# Reading the interface of a minibinder against a LysR regulator

Our target was a LysR family transcriptional regulator from Actinomycetes, possibly a single domain of it: MDLRRLRLLRELARLGSMREVADELGVTTSTVSQQLAALSREVGATLIEPQGRRVRLTPAGRRLAEHAVTTSTAARMV

We started from this 72-residue minibinder: SEFREELLRRVREAGRRTRRERDPETAARALERAMRRIERRFGIRPSPETIIFVVIVFRVARELAADADDAQ

The site was mostly helical. On one side, the target offered its N-terminus and the acidic Asp2 and Glu42, which met the binder's helix 1 and the early part of helix 3. On the other, target residues Ala60 to Ala75 lay along helix 3, presenting nonpolar surface alongside Arg63, His67 and Thr71.

All structures here were computed, and effects on binding were judged from those models, without measurement. Each design was built on the best so far, which I'll call the current lead.

## Helix 3 and the target's His67 face

Taken together, Ile52Val and Glu63Asp appeared to favor predicted binding. Both sat on helix 3. Ile52 had rested against target Ala75, whereas valine only grazed Thr71, Ser72 and Ala75. The binder's new Asp63 kept the salt bridge to target Arg63 and the hydrogen bond to His67, which binder Val60 now also reached. Shorter side chains may have let the helices settle together, though neither substitution was tested alone. This design became the current lead.

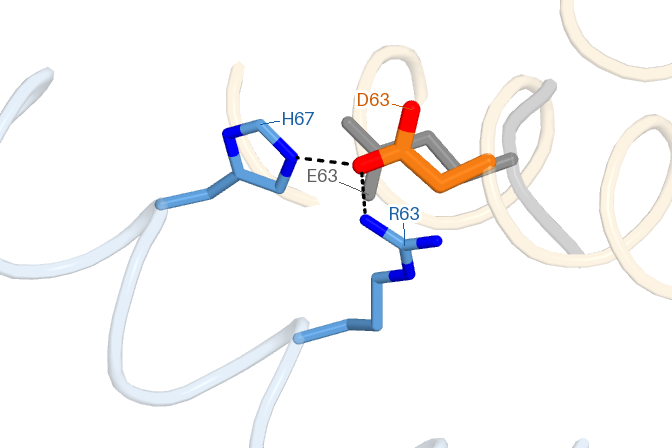
Glu63Asp beside target Arg63 and His67, with the old side chain gray, the new one orange and target residues blue. Here and below, any dashes link polar atoms that lie close in one sampled model; the description keeps to bonds found in a majority of the models.

Introduced into this lead, Arg4Lys and Ile56Val were a large setback for modelled binding. On helix 1, Arg4 had formed salt bridges with target Asp2 and Glu42; lysine, lacking arginine's broad charged tip, held only Glu42. On helix 3, Val56 still touched target His67 and Thr71 but lost Ala68. Binder Glu49 and Arg59 also gave up hydrogen bonds to target Leu3 and Thr71, respectively, so the cost may have been spread out.

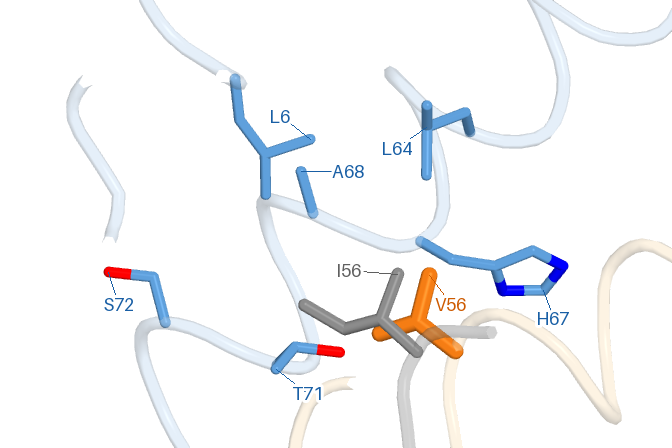
Ile56Val among target residues including His67, Ala68 and Thr71.

With the current lead as the baseline, Leu8Val, Ile56Val and Arg59Val sharply lowered predicted affinity. Leu8 had leaned on target Glu42, while Ile56 and Arg59 both met His67 and Thr71. Valine shortened all three side chains, perhaps leaving gaps, but no reliable complex emerged to show it.

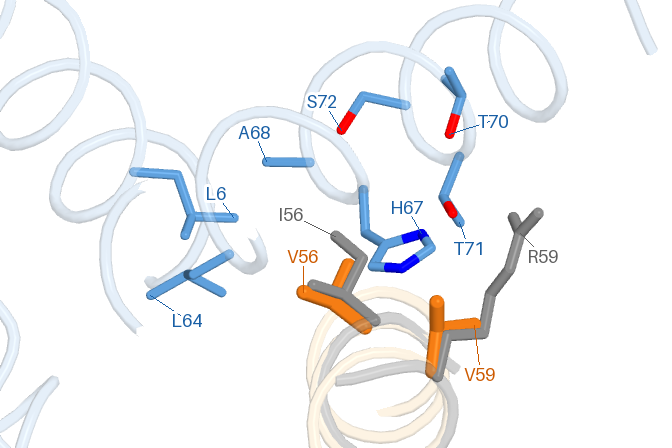
Ile56Val and Arg59Val, overlaid on the lead's pose, near target His67, Ala68 and Thr71.

As a group, Arg4Gln, Leu8Met and Asp63Asn appeared to strongly disfavor computed binding. The binder could not be placed with confidence. Methionine kept position 8 nonpolar, but the neutral amides removed charges that had paired with target Asp2, Glu42 and Arg63, a plausible cost on both sides of the site.

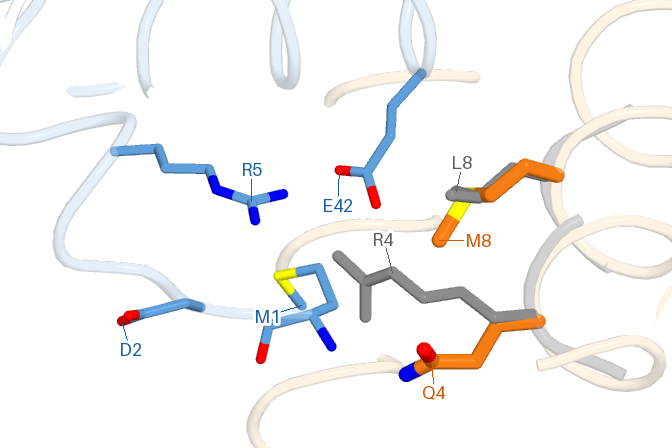
Arg4Gln and Leu8Met near target Asp2, Arg5 and Glu42.

## The middle of helix 3 and the target's N-terminus

In this binder, Val52Glu, Phe53Tyr and Arg59Leu were a major predicted setback. Glu52 lay against target Leu3, Thr71 and Ala75, and Tyr53 traded contact with target Leu6 for a hydrogen bond to Glu42. Leu59 still met target His67 but could not hydrogen-bond to Thr71 as arginine had. Binder Val55 and Val60 also came away from Thr71 and His67, respectively, so looser packing along that target helix may have outweighed the gains.

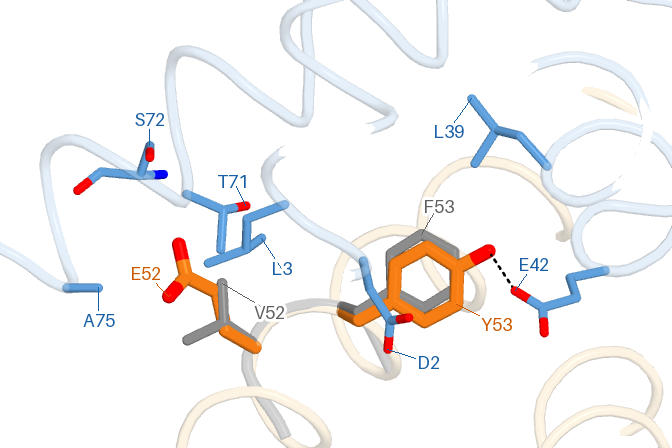
Phe53Tyr and Val52Glu with target residues including Leu3, Glu42 and Thr71.

Against the current lead, Arg59Glu and Val60Ile greatly reduced expected affinity. The first reversed a charge beside target His67 and Thr71; the second added bulk where valine had fitted against target Leu64 and His67. Either might have disturbed the fit, but the model was too uncertain to say.

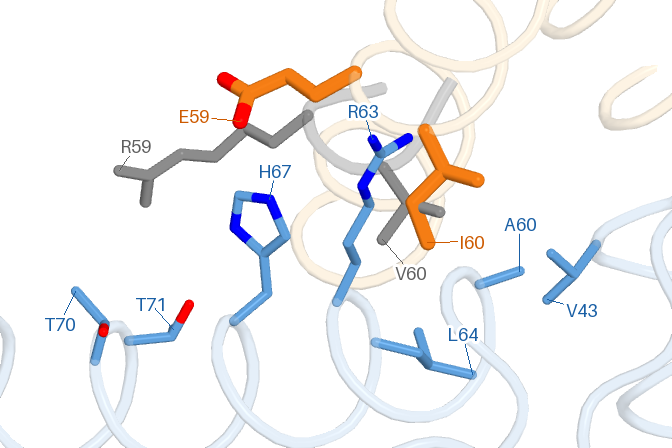
Val60Ile and Arg59Glu facing target Leu64, His67 and Thr71.

Taken together, Glu49Asp, Val52Gln and Phe53Ser appeared to disfavor modelled binding, though less severely. Glu49 had hydrogen-bonded to the backbone of target Met1, Asp2 and Leu3, whereas the shorter aspartate reached only Met1. Gln52 merely brushed the target. Ser53 hydrogen-bonded to target Met1 and Glu42 but gave up the ring's packing against Leu6 and Leu39. The new polar contacts apparently did not repay the lost reach and burial.

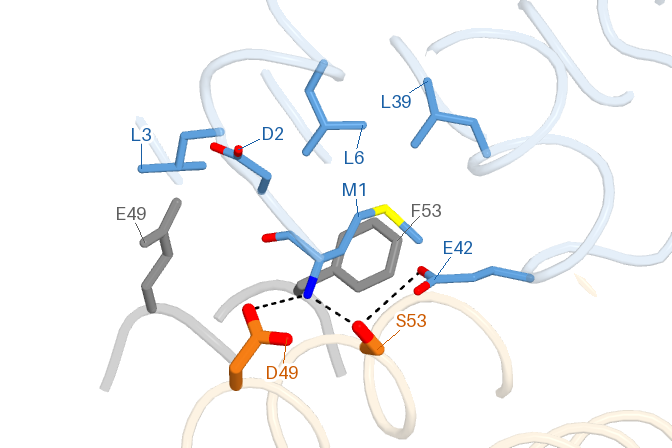
Phe53Ser and Glu49Asp near target Met1, Asp2, Leu3 and Glu42.

## Around target Glu42 and Arg63

Introduced into the lead, Arg12Tyr and Ile56Val set predicted binding far back. Arg12, on helix 1, had hydrogen-bonded to the backbone of target Glu42 and covered Val43, a reach that a rigid ring might not reproduce. There was no dependable complex to inspect. Valine at binder position 56 had again accompanied a large loss, though never alone.

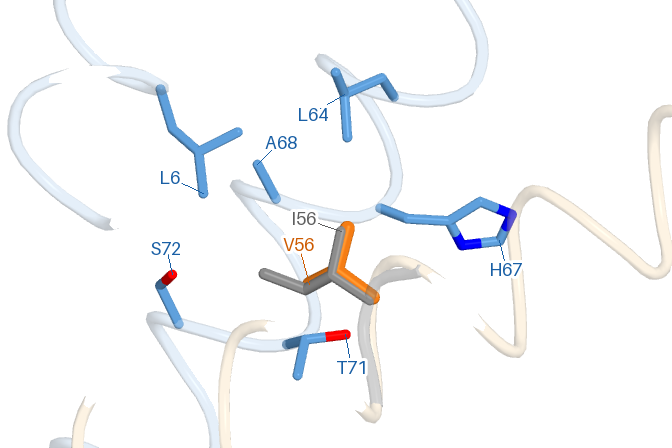
Ile56Val, superimposed on the lead's pose, beside target His67, Ala68 and Thr71.

Relative to the current lead, Glu49Lys, Phe53Leu and Leu64Met lowered computed affinity steeply, leaving the binding geometry unresolved. Lysine could not accept hydrogen bonds from the target's N-terminal backbone as glutamate could. Leucine also offered less surface toward target Leu39, and methionine was a more flexible partner for target Ala60, so any of the three may have contributed.

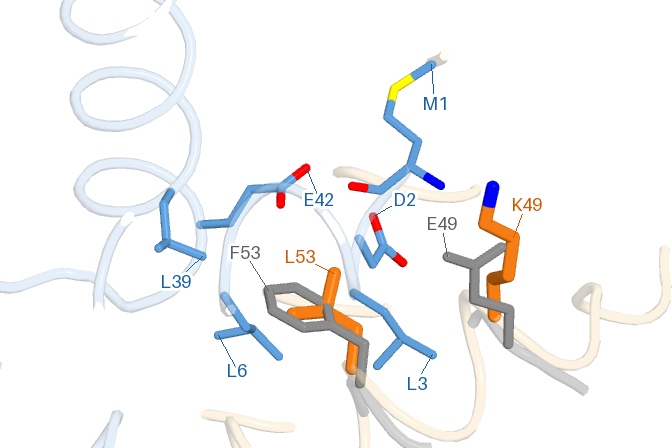
Phe53Leu and Glu49Lys, laid onto the lead's pose, near target Met1, Asp2, Leu39 and Glu42.

As a pair, Leu8Phe and Asp63Glu appeared to weigh heavily against predicted binding. Yet Phe8 still rested on target Glu42, and Glu63 kept aspartate's links to target Arg63 and His67. Elsewhere, the binder gained packing at target Val43 and Gly44 and lost some at His67 and Thr71. The longer acid may have nudged helix 3 away, but the contacts hardly explained so large a drop.

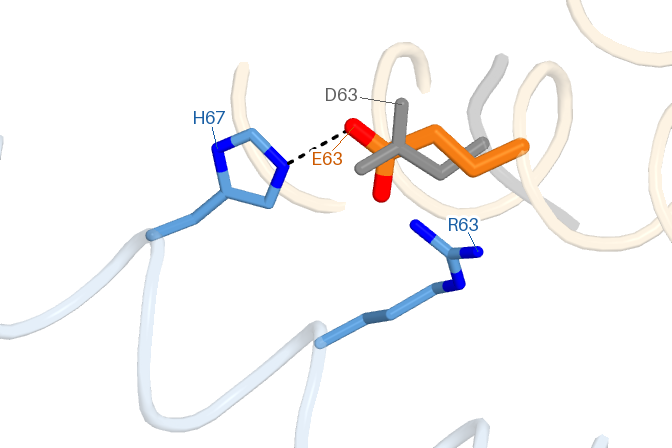
Asp63Glu opposite target Arg63 and His67.

## The central packing surface

Placed in this binder, Phe53Arg, Val55His and Val60Ile were a severe setback for expected binding. No trustworthy arrangement was found. I would suspect the charge introduced beside target Leu6 and Leu39, or crowding where the small valines had met target Thr71, Leu64 and His67.

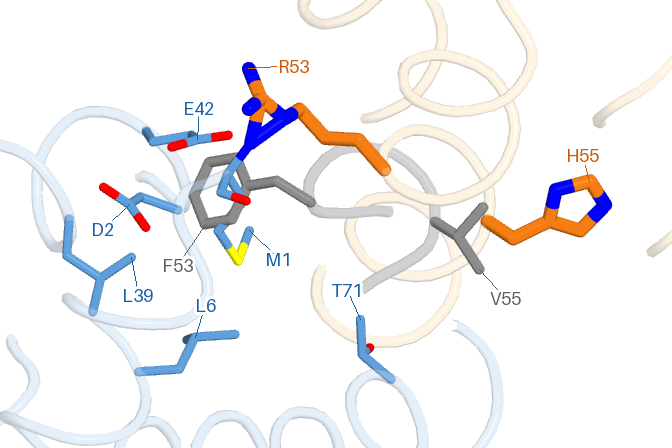
Phe53Arg and Val55His near target Leu6, Leu39, Glu42 and Thr71.

With the lead as the baseline, Leu8His, Glu49Tyr and Ile56Trp cut predicted affinity sharply. Histidine made the contact with target Glu42 more polar, tyrosine removed the carboxylate at the target's N-terminus, and tryptophan was possibly too large for the space by target Ala68. The uncertain model could not separate these explanations.

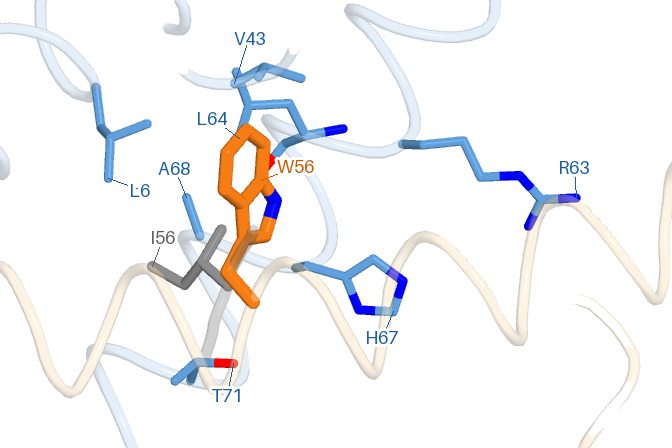
Ile56Trp, overlaid on the lead's pose, among target Leu64, His67, Ala68 and Thr71.

In combination, Leu8Met, Phe53Gly and Ile56Leu appeared to strongly disfavor modelled binding, and no clear docking emerged. Methionine and leucine preserved nonpolar character while changing shape. Glycine removed the whole ring that had met target Leu39 and Glu42, and may also have destabilized helix 3.

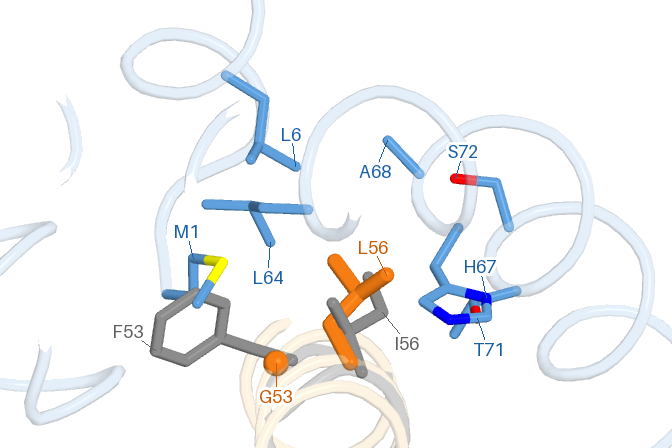
Ile56Leu and Phe53Gly with target residues including Leu6, His67 and Ala68.

## Helix 1 and the Glu42 patch

Introduced into the lead, Arg12Val and Leu64Asn were a large computed setback for binding. Valine's side chain could not hydrogen-bond to the backbone of target Glu42, and asparagine put a polar group where leucine had covered target Ala60. With the binder's placement in doubt, both remained only possible causes.

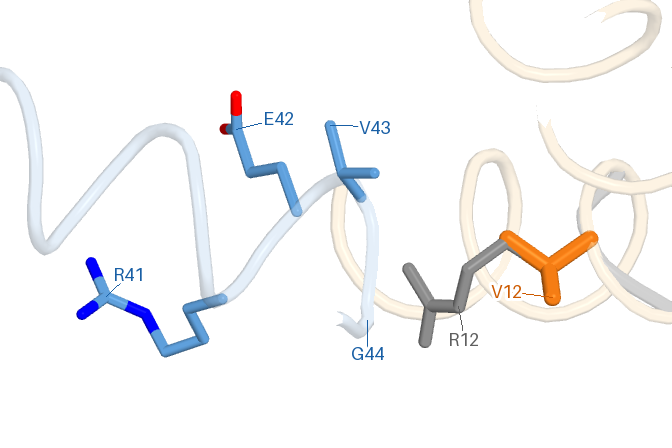
Arg12Val, superimposed on the lead's pose, beside target Arg41, Glu42, Val43 and Gly44.

Compared with the current lead, Leu8His and Phe53Asp greatly lowered predicted affinity. Both original side chains had lain against target Glu42. Aspartate would bring negative charge near that residue and target Asp2, so repulsion was plausible, although no convincing complex was obtained.

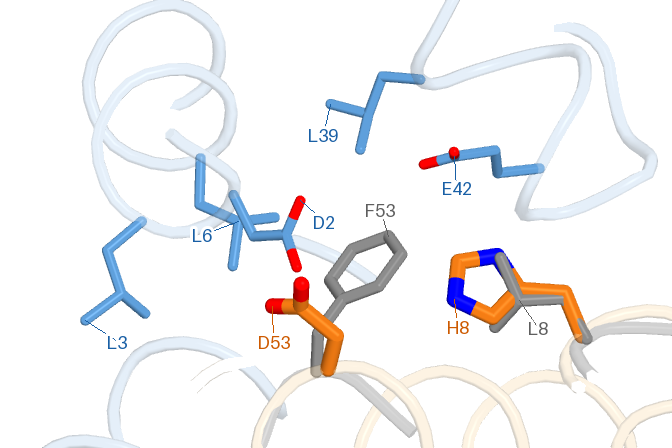
Phe53Asp and Leu8His, laid onto the lead's pose, near target Asp2, Leu39 and Glu42.

Taken together, Leu8Phe, Val52Lys and Phe53Tyr appeared to favor predicted binding. Phe8 kept the contact with target Glu42, and Lys52 settled against Thr71, which valine had only skimmed. Tyr53 lost target Leu6 but retained Asp2, Leu39 and Glu42, adding a hydrogen bond to the last. Binder Val57 also reached target Val43. This design became the current lead.

Notice that Phe8 and Tyr53 had each appeared in a design that fared far worse. Their companions there, Glu63 in one case and Glu52 with Leu59 in the other, may have carried the cost, or the rings may have helped only in this combination.

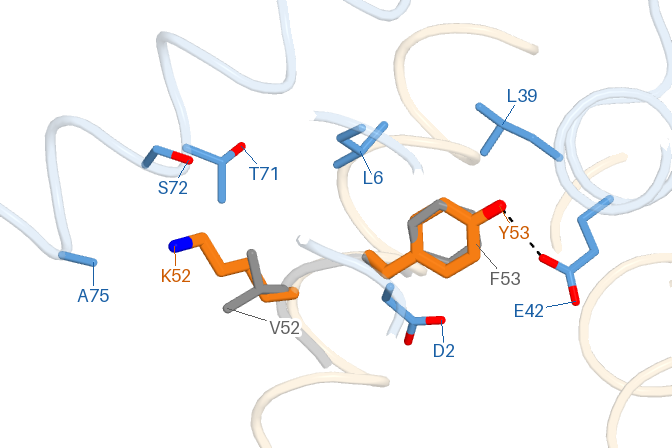
Phe53Tyr and Val52Lys with target residues including Asp2, Leu39, Glu42 and Thr71.

## The whole interface

That last design was the best overall, with a confidently modelled interface and far better predicted binding than the start. It carried Leu8Phe, Ile52Lys (by way of valine), Phe53Tyr and Glu63Asp.

Its sequence was: SEFREELFRRVREAGRRTRRERDPETAARALERAMRRIERRFGIRPSPETIKYVVIVFRVARDLAADADDAQ

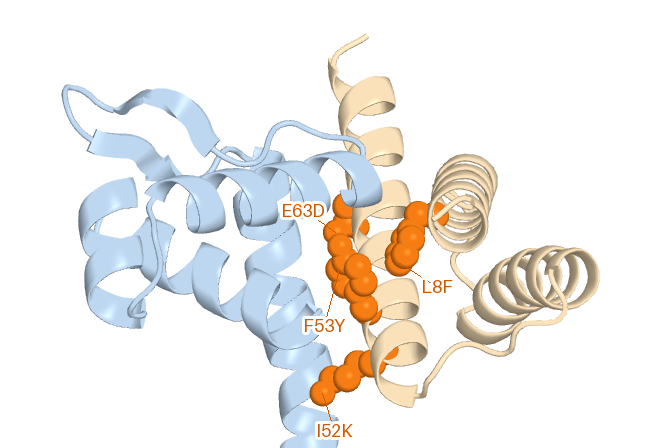
The final complex, with the target pale blue, the binder pale orange and side chains that differ from the start as orange spheres.

So what did this target want? Substitutions always came in groups, so each preference is an inference. Around the target's Asp2 and Glu42, the predictions favored arginines at binder positions 4 and 12, a sizeable nonpolar residue at 8, and an aromatic ring at 53, where tyrosine could both pack and hydrogen-bond. Glutamate at 49 had the reach to engage the target's N-terminal backbone.

Along the rest of helix 3, they favored isoleucine at 56, small valines at 55, 57 and 60, arginine at 59 and leucine at 64, with aspartates at 63 and 67 facing target Arg63. Binder position 52 was more accommodating, accepting valine or lysine. On these predictions, I would avoid removing the ring at 53, reshaping Ile56, or giving up the charged side chains that held the edges of the site.